# Interface changes in a minibinder against a Petrotoga YkoF-domain protein

The target was a Petrotoga protein annotated as containing a putative thiamin/hydroxymethyl pyrimidine-binding YkoF domain. The sequence used may cover only one domain.

Target sequence: MLDGTNNETKKVCDFSCSMALYPLGTDDYVRIISDAIIKLRELKNIEITVGKMNTVVKGSKEDIFKAMNLITDEAQKRGSFALNITISNVCGLT

The binder was a helical miniprotein of 64 residues.

Starting sequence: MSLFDRLMKIIQQVYGAAKRGDRARVDALLEEAEAAANVDDPEERMNARQYVRAAEQIARHYLN

Predicted structure:
């Protein structure tokens, strides 16, 4: 059993995932992006920061990949899209 | 109109022009996107240039 005083068993850093969704072939891109963000907020174990030109999600590896699946699923329902993603494990990168 | 909205509209036009193979129009639109992204604020400029790169990638994907 590891000693609770020092934290050598401490976690891998949480992941940061910056996402920019580009709906294509539509003038309704603001609504598509907004709807996708609403769905992201339904996830319980992530921190979301919505910027003017991107959205940053922070959480465990499992949870950021769940967020990416959710975004791609929602975007695909609406049509063609491009999605730019930057993932980092240097805690707090955007 | 916000910089986001301006660049997204340019991206839509790049997408359409690239799909129909109009390379000259794509080139003109990419120049327009670069000009729009050349704003004074360094943070805003950095973010806007990511949109220019996205436009370039979309164009390359659809132009062959």
């Amino acid at each position: 059993m590891l000693d609770g005083t020092n934290n050598e068993t401490k976690k891998v850093c949480d992941f940061s995932c910056s996402m920019a969704l580009y709906p294509l072939g539509t003038d309704d891109y603001v609504r598509i992006i907004s709807d996708a963000i609403i769905k992201l907020r339904e996830l319980k174990n992530i921190e979301i920061t919505v910027g003017k030109m991107n959205t940053v999600v922070k959480g465990s590896k499992e949870d950021i990949f769940k967020a990416m699946n959710l975004i791609t699923d929602e975007a695909q329902k609406r049509g063609s899209f491009a999605l730019n993603i930057t993932i980092s494990n240097v805690c707090g990168l955007t | 109109m916000s910089l986001f909205d301006r660049l997204m509209k340019i991206i839509q036009q790049v997408y359409g022009a690239a799909k129909r193979g109009d390379r000259a129009r794509v080139d003109a639109l990419l120049e327009e996107a670069e000009a729009a992204a050349n704003v004074d604020d360094p943070e805003e400029r950095m973010n806007a240039r990511q949109y220019v790169r996205a436009a370039e990638q979309i164009a390359r994907h659809y132009l062959n």

The site on the target included strand residues Y22, P23 and A82, the loop from L24 to T26, helix residues Y29 and I33, and loop residues M53 and S80. The binder faced it with F4, D5, M8, I11, Q12 and Y15 on helix 1, and N47, Y51 and I58 on helix 3, along with the small A54.

All structures and binding outcomes here were computed, not measured in the lab. Each variant was built on the working design, meaning the best design up to that point, and compared with it. Changes always refer to binder residues.

## F4->I, K9->R and Y51->R

The variant with F4->I, K9->R and Y51->R was predicted to bind less tightly than the working design. Binder F4 had rested against target Y29 and I33, whereas I4 met target M53 instead. Binder R51 kept the tyrosine's contacts with target Y22 and M53 but lost its hydrogen bond to the M53 backbone. Position 9 only grazed target Y29 with either side chain. Either aromatic loss could have been responsible, and none of the changes was kept.

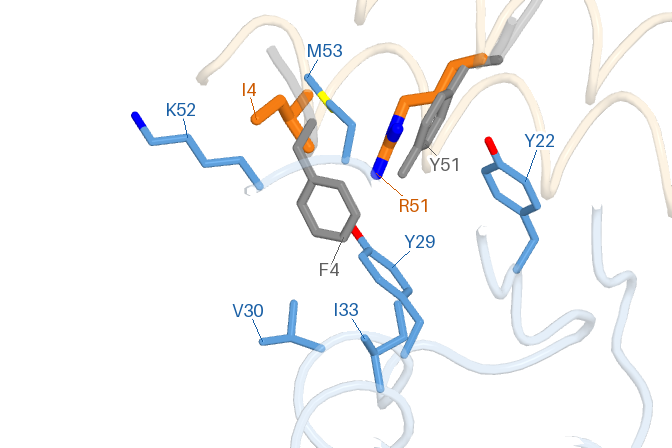
Y51->R and F4->I, with old side chains in gray, new ones in orange, and target residues including Y22, Y29, I33 and M53 in blue. Dashes in these pictures mark polar contacts in a single prediction; only those that persist from model to model count as bonds in the text.

## M8->K

Grafting M8->K onto the working design greatly loosened its predicted grip. Binder M8 had lain against the rings of target Y22 and Y29. With lysine, the binder could not be placed reliably, so there were no new contacts to read. A charged group was probably costly to bury against this aromatic surface. M8 stayed.

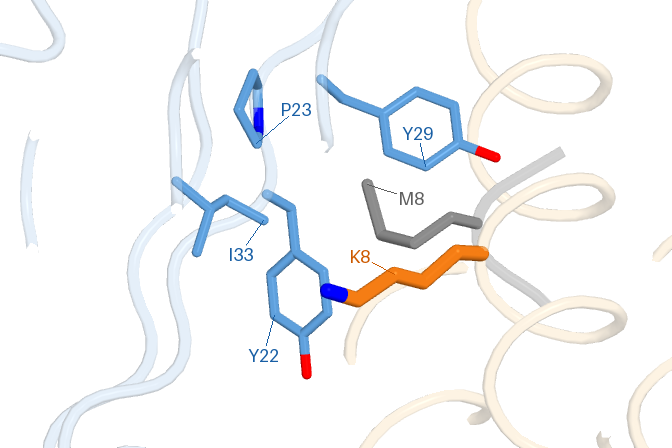
M8->K beside target Y22, P23, Y29 and I33.

## D5->L

When the binder took on D5->L, its predicted engagement was about the same. The aspartate's hydrogen bond to target Y29 gave way to faint contact with target Y29 and V30. Binder L3 and F4 gained contact with target M53, while F4 left target Y29. The new nonpolar contacts may have offset the losses, but the change was not adopted.

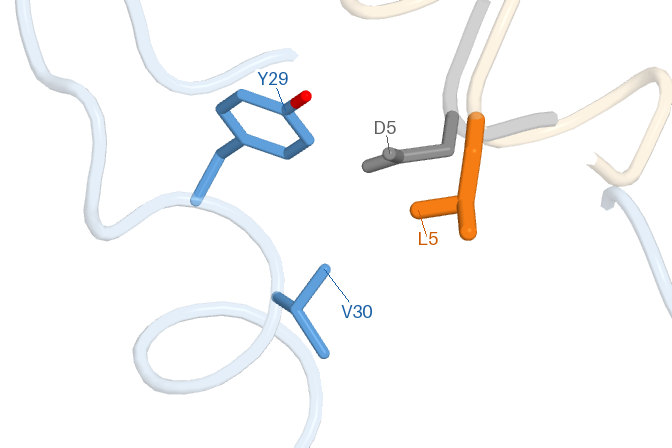
D5->L beside target Y29 and V30.

## D5->K

D5->K appeared strongly detrimental to predicted binding. The aspartate's side-chain hydrogen bond to target Y29 was gone, and K5 bonded to that residue through its own backbone. Leucine had given up the same side-chain bond without harm, so the positive charge may have been the problem, though the contacts did not establish this. D5 was retained.

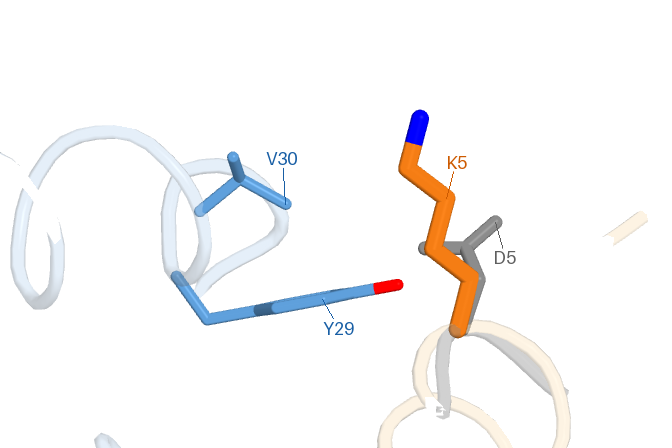
D5->K with target Y29 and V30.

## F4->L

Carrying F4->L, the modelled complex appeared less stable than that of the working design. Like isoleucine before it, leucine met target M53 in place of Y29 and I33. This single change suggested that a smaller aliphatic group could not cover the target helix as the phenyl ring did. F4 was kept.

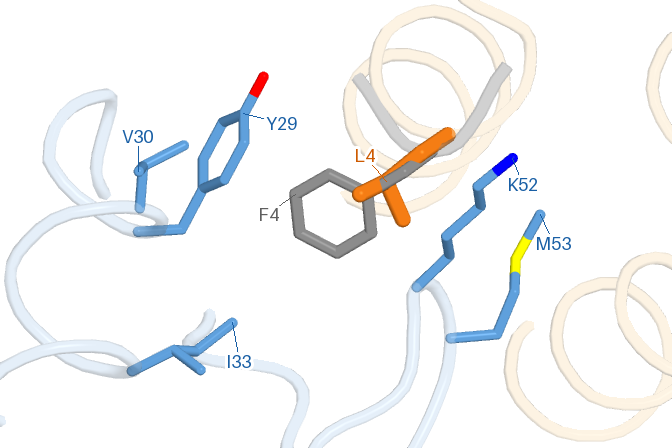
F4->L among target Y29, V30, I33, K52 and M53.

## N47->P

N47->P weakened predicted binding and was dropped. Both side chains lay against target M53, so the contacts did not explain the difference. Proline restricts the backbone and lacks an amide hydrogen, which may have disturbed binder helix 3.

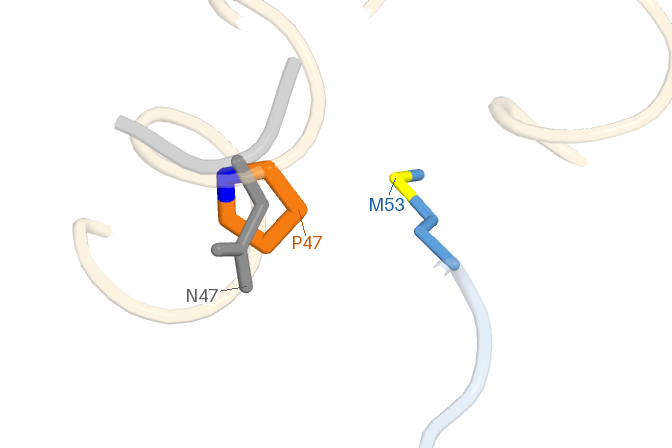
N47->P next to target M53.

## D5->M, K9->V and Q50->S

The variant combining D5->M, K9->V and Q50->S was computed to bind less tightly than the working design. Binder M5 lost the hydrogen bond to target Y29 and only brushed it, while V9 remained as peripheral as the lysine had been. On helix 3, Q50 had skimmed target Y22, and S50 skimmed both Y22 and N84. The cost could not be assigned to any one change, and the set was discarded.

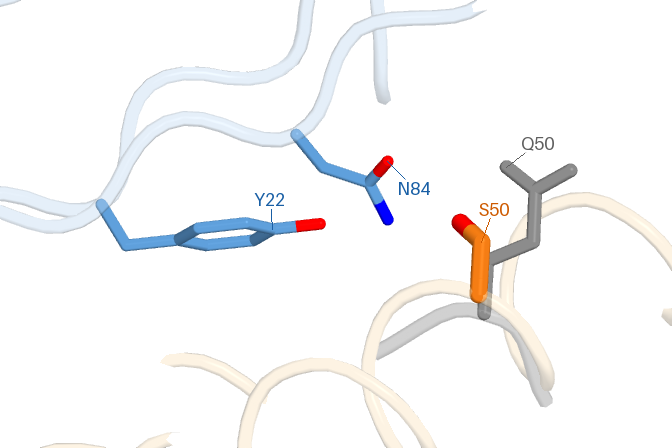
Q50->S near target Y22 and N84.

## A48->Y

Adding A48->Y to the working design loosened its modelled hold on the target. The alanine, on helix 3, had scarcely reached target M53. Tyrosine made fuller contact, and binder Y51 gained a hydrogen bond to the backbone of target K52. These gains did not explain the decline, although the large ring may have strained the fit. A48 stayed.

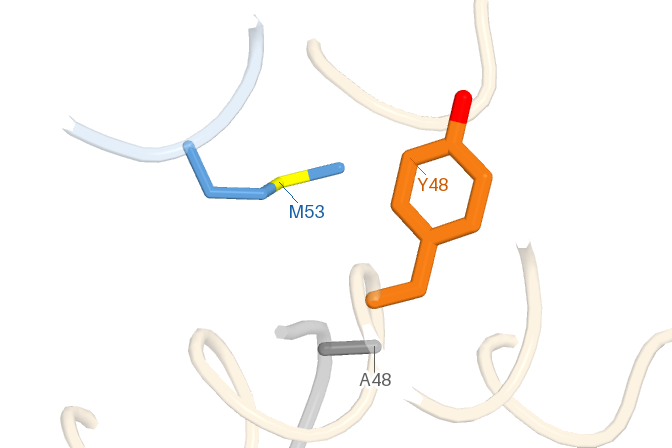
A48->Y next to target M53.

## Q50->S

With Q50->S alone, the binder's predicted engagement was enhanced, and this variant became the working design. Serine made only marginal contact with target Y22 and N84, much as glutamine had with Y22, but binder L3 now leaned on target M53. The shorter side chain may have let the helices settle better. The earlier loss with Q50->S therefore seemed to depend on the accompanying D5->M, K9->V or both.

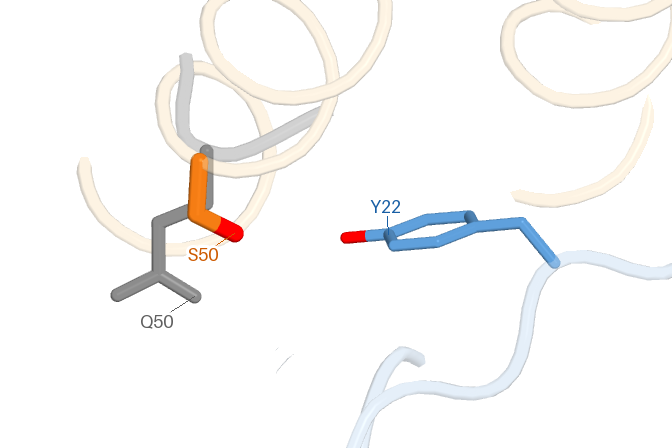
Q50->S beside target Y22.

## M8->L, I11->N and I58->V

Together, M8->L, I11->N and I58->V appeared highly detrimental to computed binding. In the working design, binder M8 and I11 covered target Y22, M8 also met target Y29, and binder I58 lay against target L24 and A82. The variant had no dependable bound arrangement and was dropped. A polar asparagine beside target Y22 was one plausible cause, but the reshaped side chains at 8 and 58 could also have contributed.

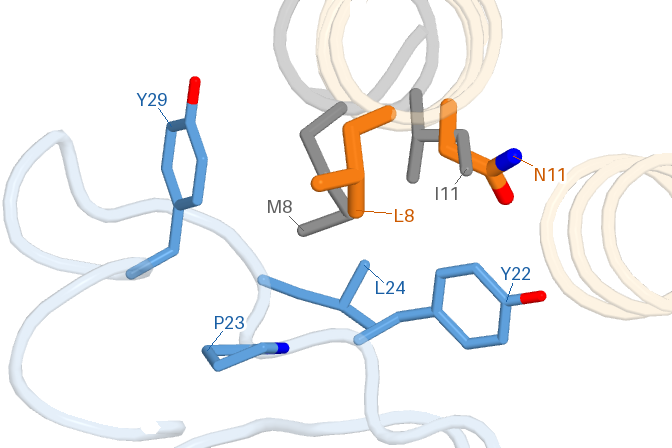
M8->L and I11->N with target Y22, P23, L24 and Y29.

## F4->K, M8->F and I11->M

With F4->K, M8->F and I11->M, the complex was predicted to be far less stable. The original side chains formed a nonpolar face against target Y22, Y29, I33 and M53, and the altered binder could not be positioned with confidence. Charge at position 4 or a rigid ring at 8 might have spoiled that face, but no change was isolated. The working design stood.

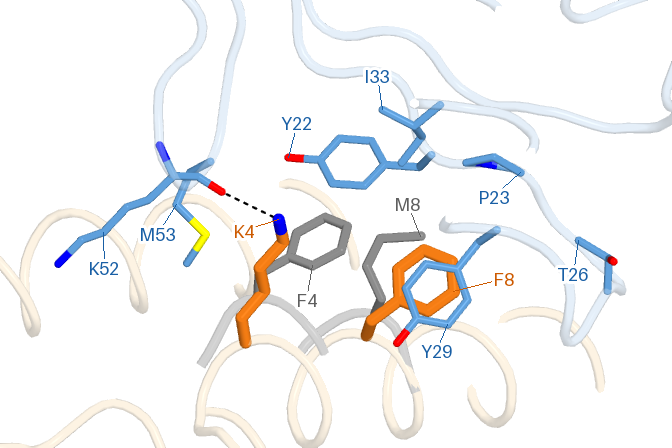
F4->K and M8->F with target residues including Y22, Y29, I33 and M53.

## F4->Y, D5->V and L7->H

F4->Y, D5->V and L7->H sharply weakened predicted binding. Binder Y4 kept target I33 but lost Y29 and M53. V5 made neither the side-chain nor the backbone hydrogen bond that D5 now formed with target Y29. H7 lost the leucine's slight contact with target M53, and binder I58 came away from target L24. Valine's low helix propensity and the added polarity at 4 and 7 were possible contributors. None was carried forward.

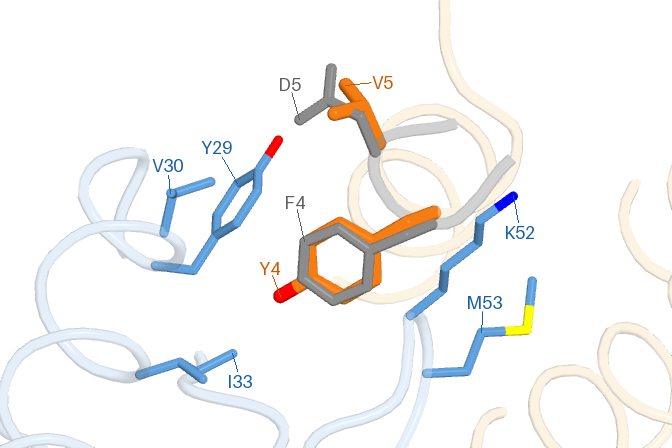
F4->Y and D5->V among target Y29, V30, I33, K52 and M53.

## D5->P

The D5->P variant was expected to bind far less tightly than the working design and was set aside. Proline lost the hydrogen bonding to target Y29 and hardly reached it. The losses also spread: binder F4 left target I33, and binder Q12 and Y51 lost their bonds to the backbones of target T26 and M53, respectively. Proline probably distorted helix 1 and shifted how the whole binder sat.

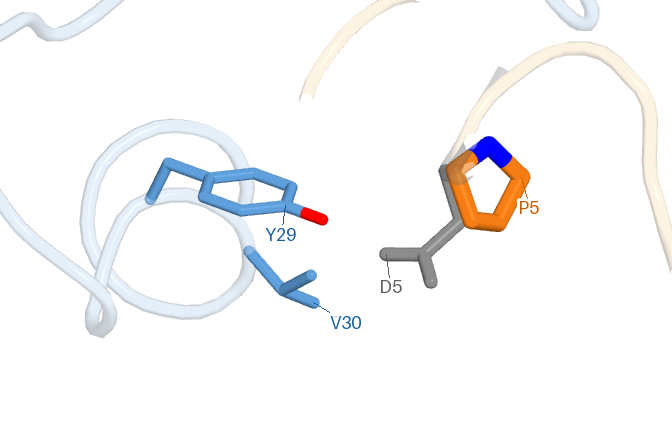
D5->P beside target Y29 and V30.

## A59->K

Grafting A59->K onto the working design improved its predicted grip, and the change was carried forward with Q50->S. Neither side chain at this helix 3 position made lasting contact with the target. Elsewhere, binder S50 gained side-chain and backbone hydrogen bonds to target Y22, while binder Y15 lost its bond to target S80 and binder I58 left target A82. The benefit seemed indirect, perhaps a small shift of helix 3, but the contacts did not settle the cause.

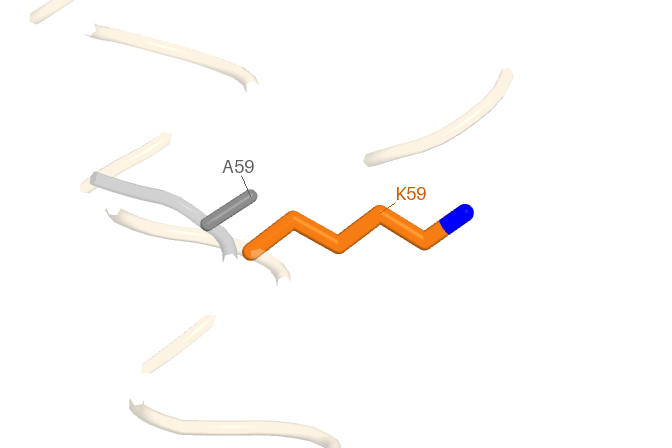
A59->K, with no target residue close enough to be drawn.

## F4->W

When the binder took on F4->W, its computed engagement was impaired. Tryptophan kept target Y29 and I33 and added V30 and M53. Binder K9 also gained contact with target Y29, as did binder Y51 with target A20, but binder S50 lost its hydrogen bonds to target Y22. Taken with the leucine result, this suggested that position 4 suited a side chain of phenylalanine's size and shape. F4 remained.

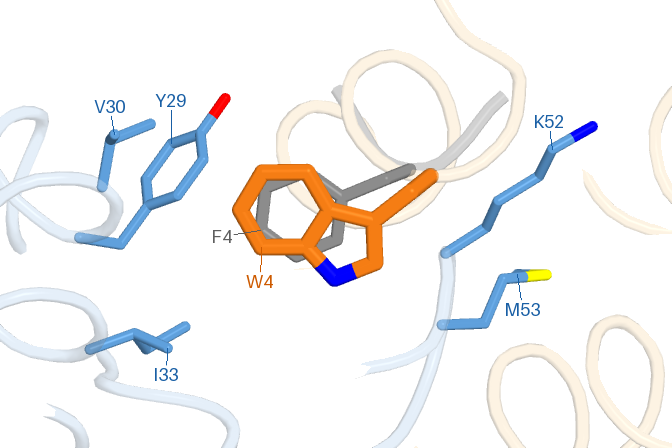
F4->W among target Y29, V30, I33, K52 and M53.

## N47->D, A54->V and I58->L

N47->D, A54->V and I58->L jointly appeared beneficial to predicted binding, and all three entered the working design. Binder D47 stayed against target M53 and added a hydrogen bond to target N54, whose amide is a suitable partner for a carboxylate. Binder V54 kept the alanine's contact with target Y22 while offering more nonpolar surface. Binder L58 settled against target L24, which I58 by then only grazed.

Elsewhere, binder Q12 gained contact with target T26, and binder S50 lost its backbone bond to target Y22. Each change was chemically plausible, but their contributions could not be separated.

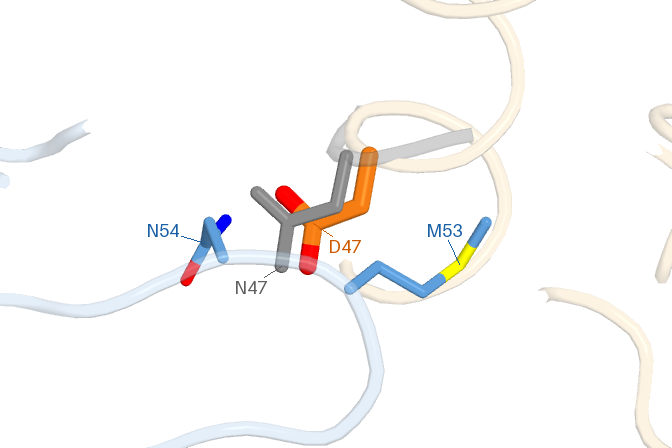
N47->D beside target M53 and N54.

## F4->L, D5->Q and V54->I

Carrying F4->L, D5->Q and V54->I, the modelled complex appeared much less stable. Binder L4 again traded target Y29 and I33 for M53. Binder Q5 kept the backbone bond to target Y29 and reached V30, but lost the side-chain bond. Binder I54 still met target Y22, and binder M8 gained target P23. F4->L had been unfavorable alone and probably bore part of the cost. The variant was discarded.

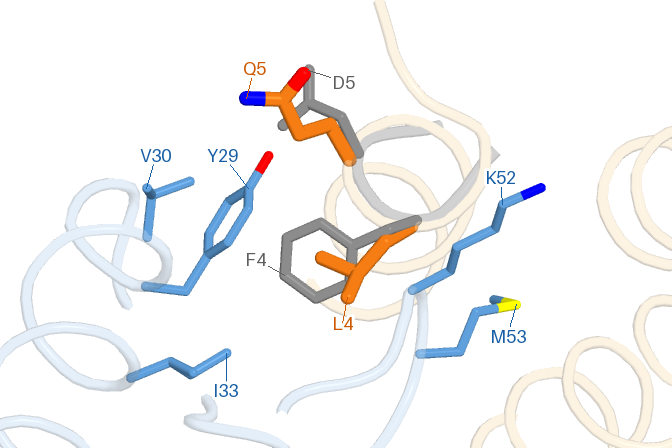
F4->L and D5->Q with target Y29, V30, I33, K52 and M53.

## S50->D

S50->D left predicted binding essentially unchanged. The serine's hydrogen bond to target Y22 disappeared, and aspartate only skimmed target Y22 and N84. That bond therefore seemed dispensable, and being shorter than glutamine may have mattered more here. S50 was retained.

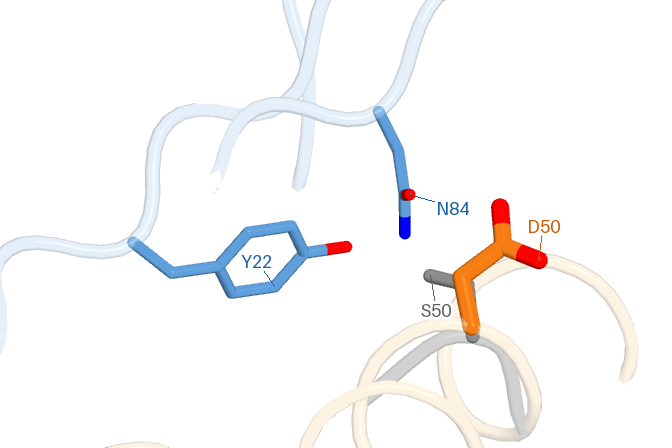
S50->D near target Y22 and N84.

## L3->F

The L3->F variant was predicted to bind far less tightly than the working design. Both side chains reached target M53 from helix 1, and binder D5 gained contact with target Y29. On helix 3, however, D47 lost its bond to target N54, A48 left target M53, and Y51 lost its bond to the M53 backbone. The larger ring may have crowded a loop that both helices shared. L3 stayed.

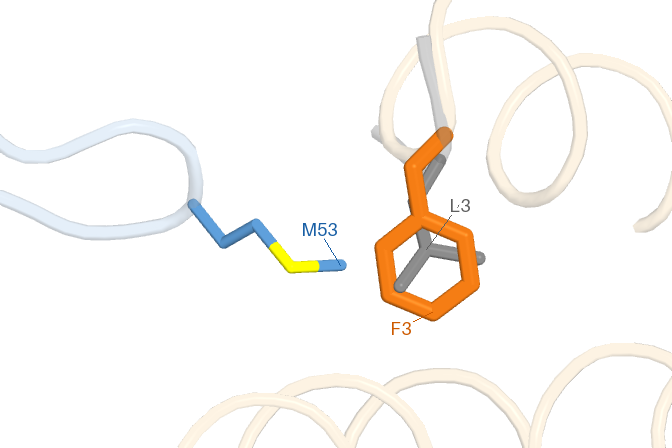
L3->F next to target M53.

## The final design

The best design overall carried N47->D, Q50->S, A54->V, I58->L and A59->K, all on helix 3. It was predicted to bind far better than the starting design, and its interface was modelled with confidence.

Final sequence: MSLFDRLMKIIQQVYGAAKRGDRARVDALLEEAEAAANVDDPEERMDARSYVRVAEQLKRHYLN

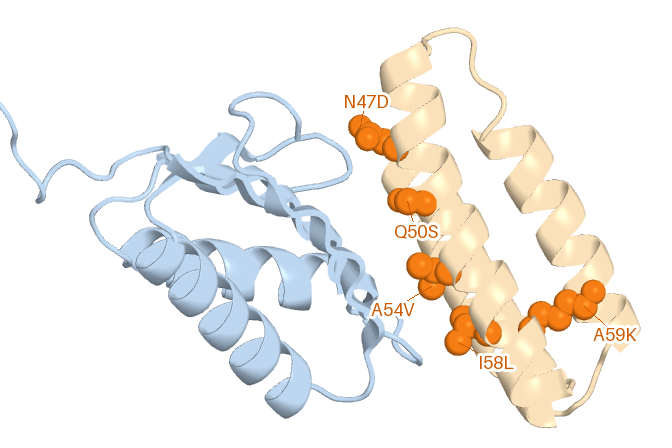
The whole final complex, with the target in pale blue, the binder in pale orange and the side chains that differ from the start as orange spheres.

## What this target wants from a binder

On helix 1, the predictions favored a closely fitted nonpolar face: phenylalanine at 4 against target Y29 and I33, methionine at 8 against target Y22 and Y29, and leucine at 3 against target M53. Aspartate at 5 supplied hydrogen bonding to target Y29, although leucine was tolerated. Binder I11 covered target Y22 but was changed only in combinations. Binder Q12 bonded to the backbone of target P23, G25 and T26, and binder Y15 lay over target L24 and G25. Neither was varied, so their importance rested on contacts alone.

On helix 3, the predictions favored a short polar residue at 50, alanine over tyrosine at 48, and lysine at 59, away from the interface. As a group, they also favored aspartate at 47 beside target N54, valine at 54 on target Y22, and leucine at 58 on target L24. Binder Y51 bridged target Y22 and M53 and bonded to the M53 backbone, though it was never changed alone.

The predictions argued against lysine at 5 or 8, proline at 5 or 47, leucine or tryptophan at 4, and aromatic bulk at 3 or 48 around target M53. Larger rings at 4 and 48 added contacts yet lowered predicted binding, so fit appeared to matter more than the amount of contact.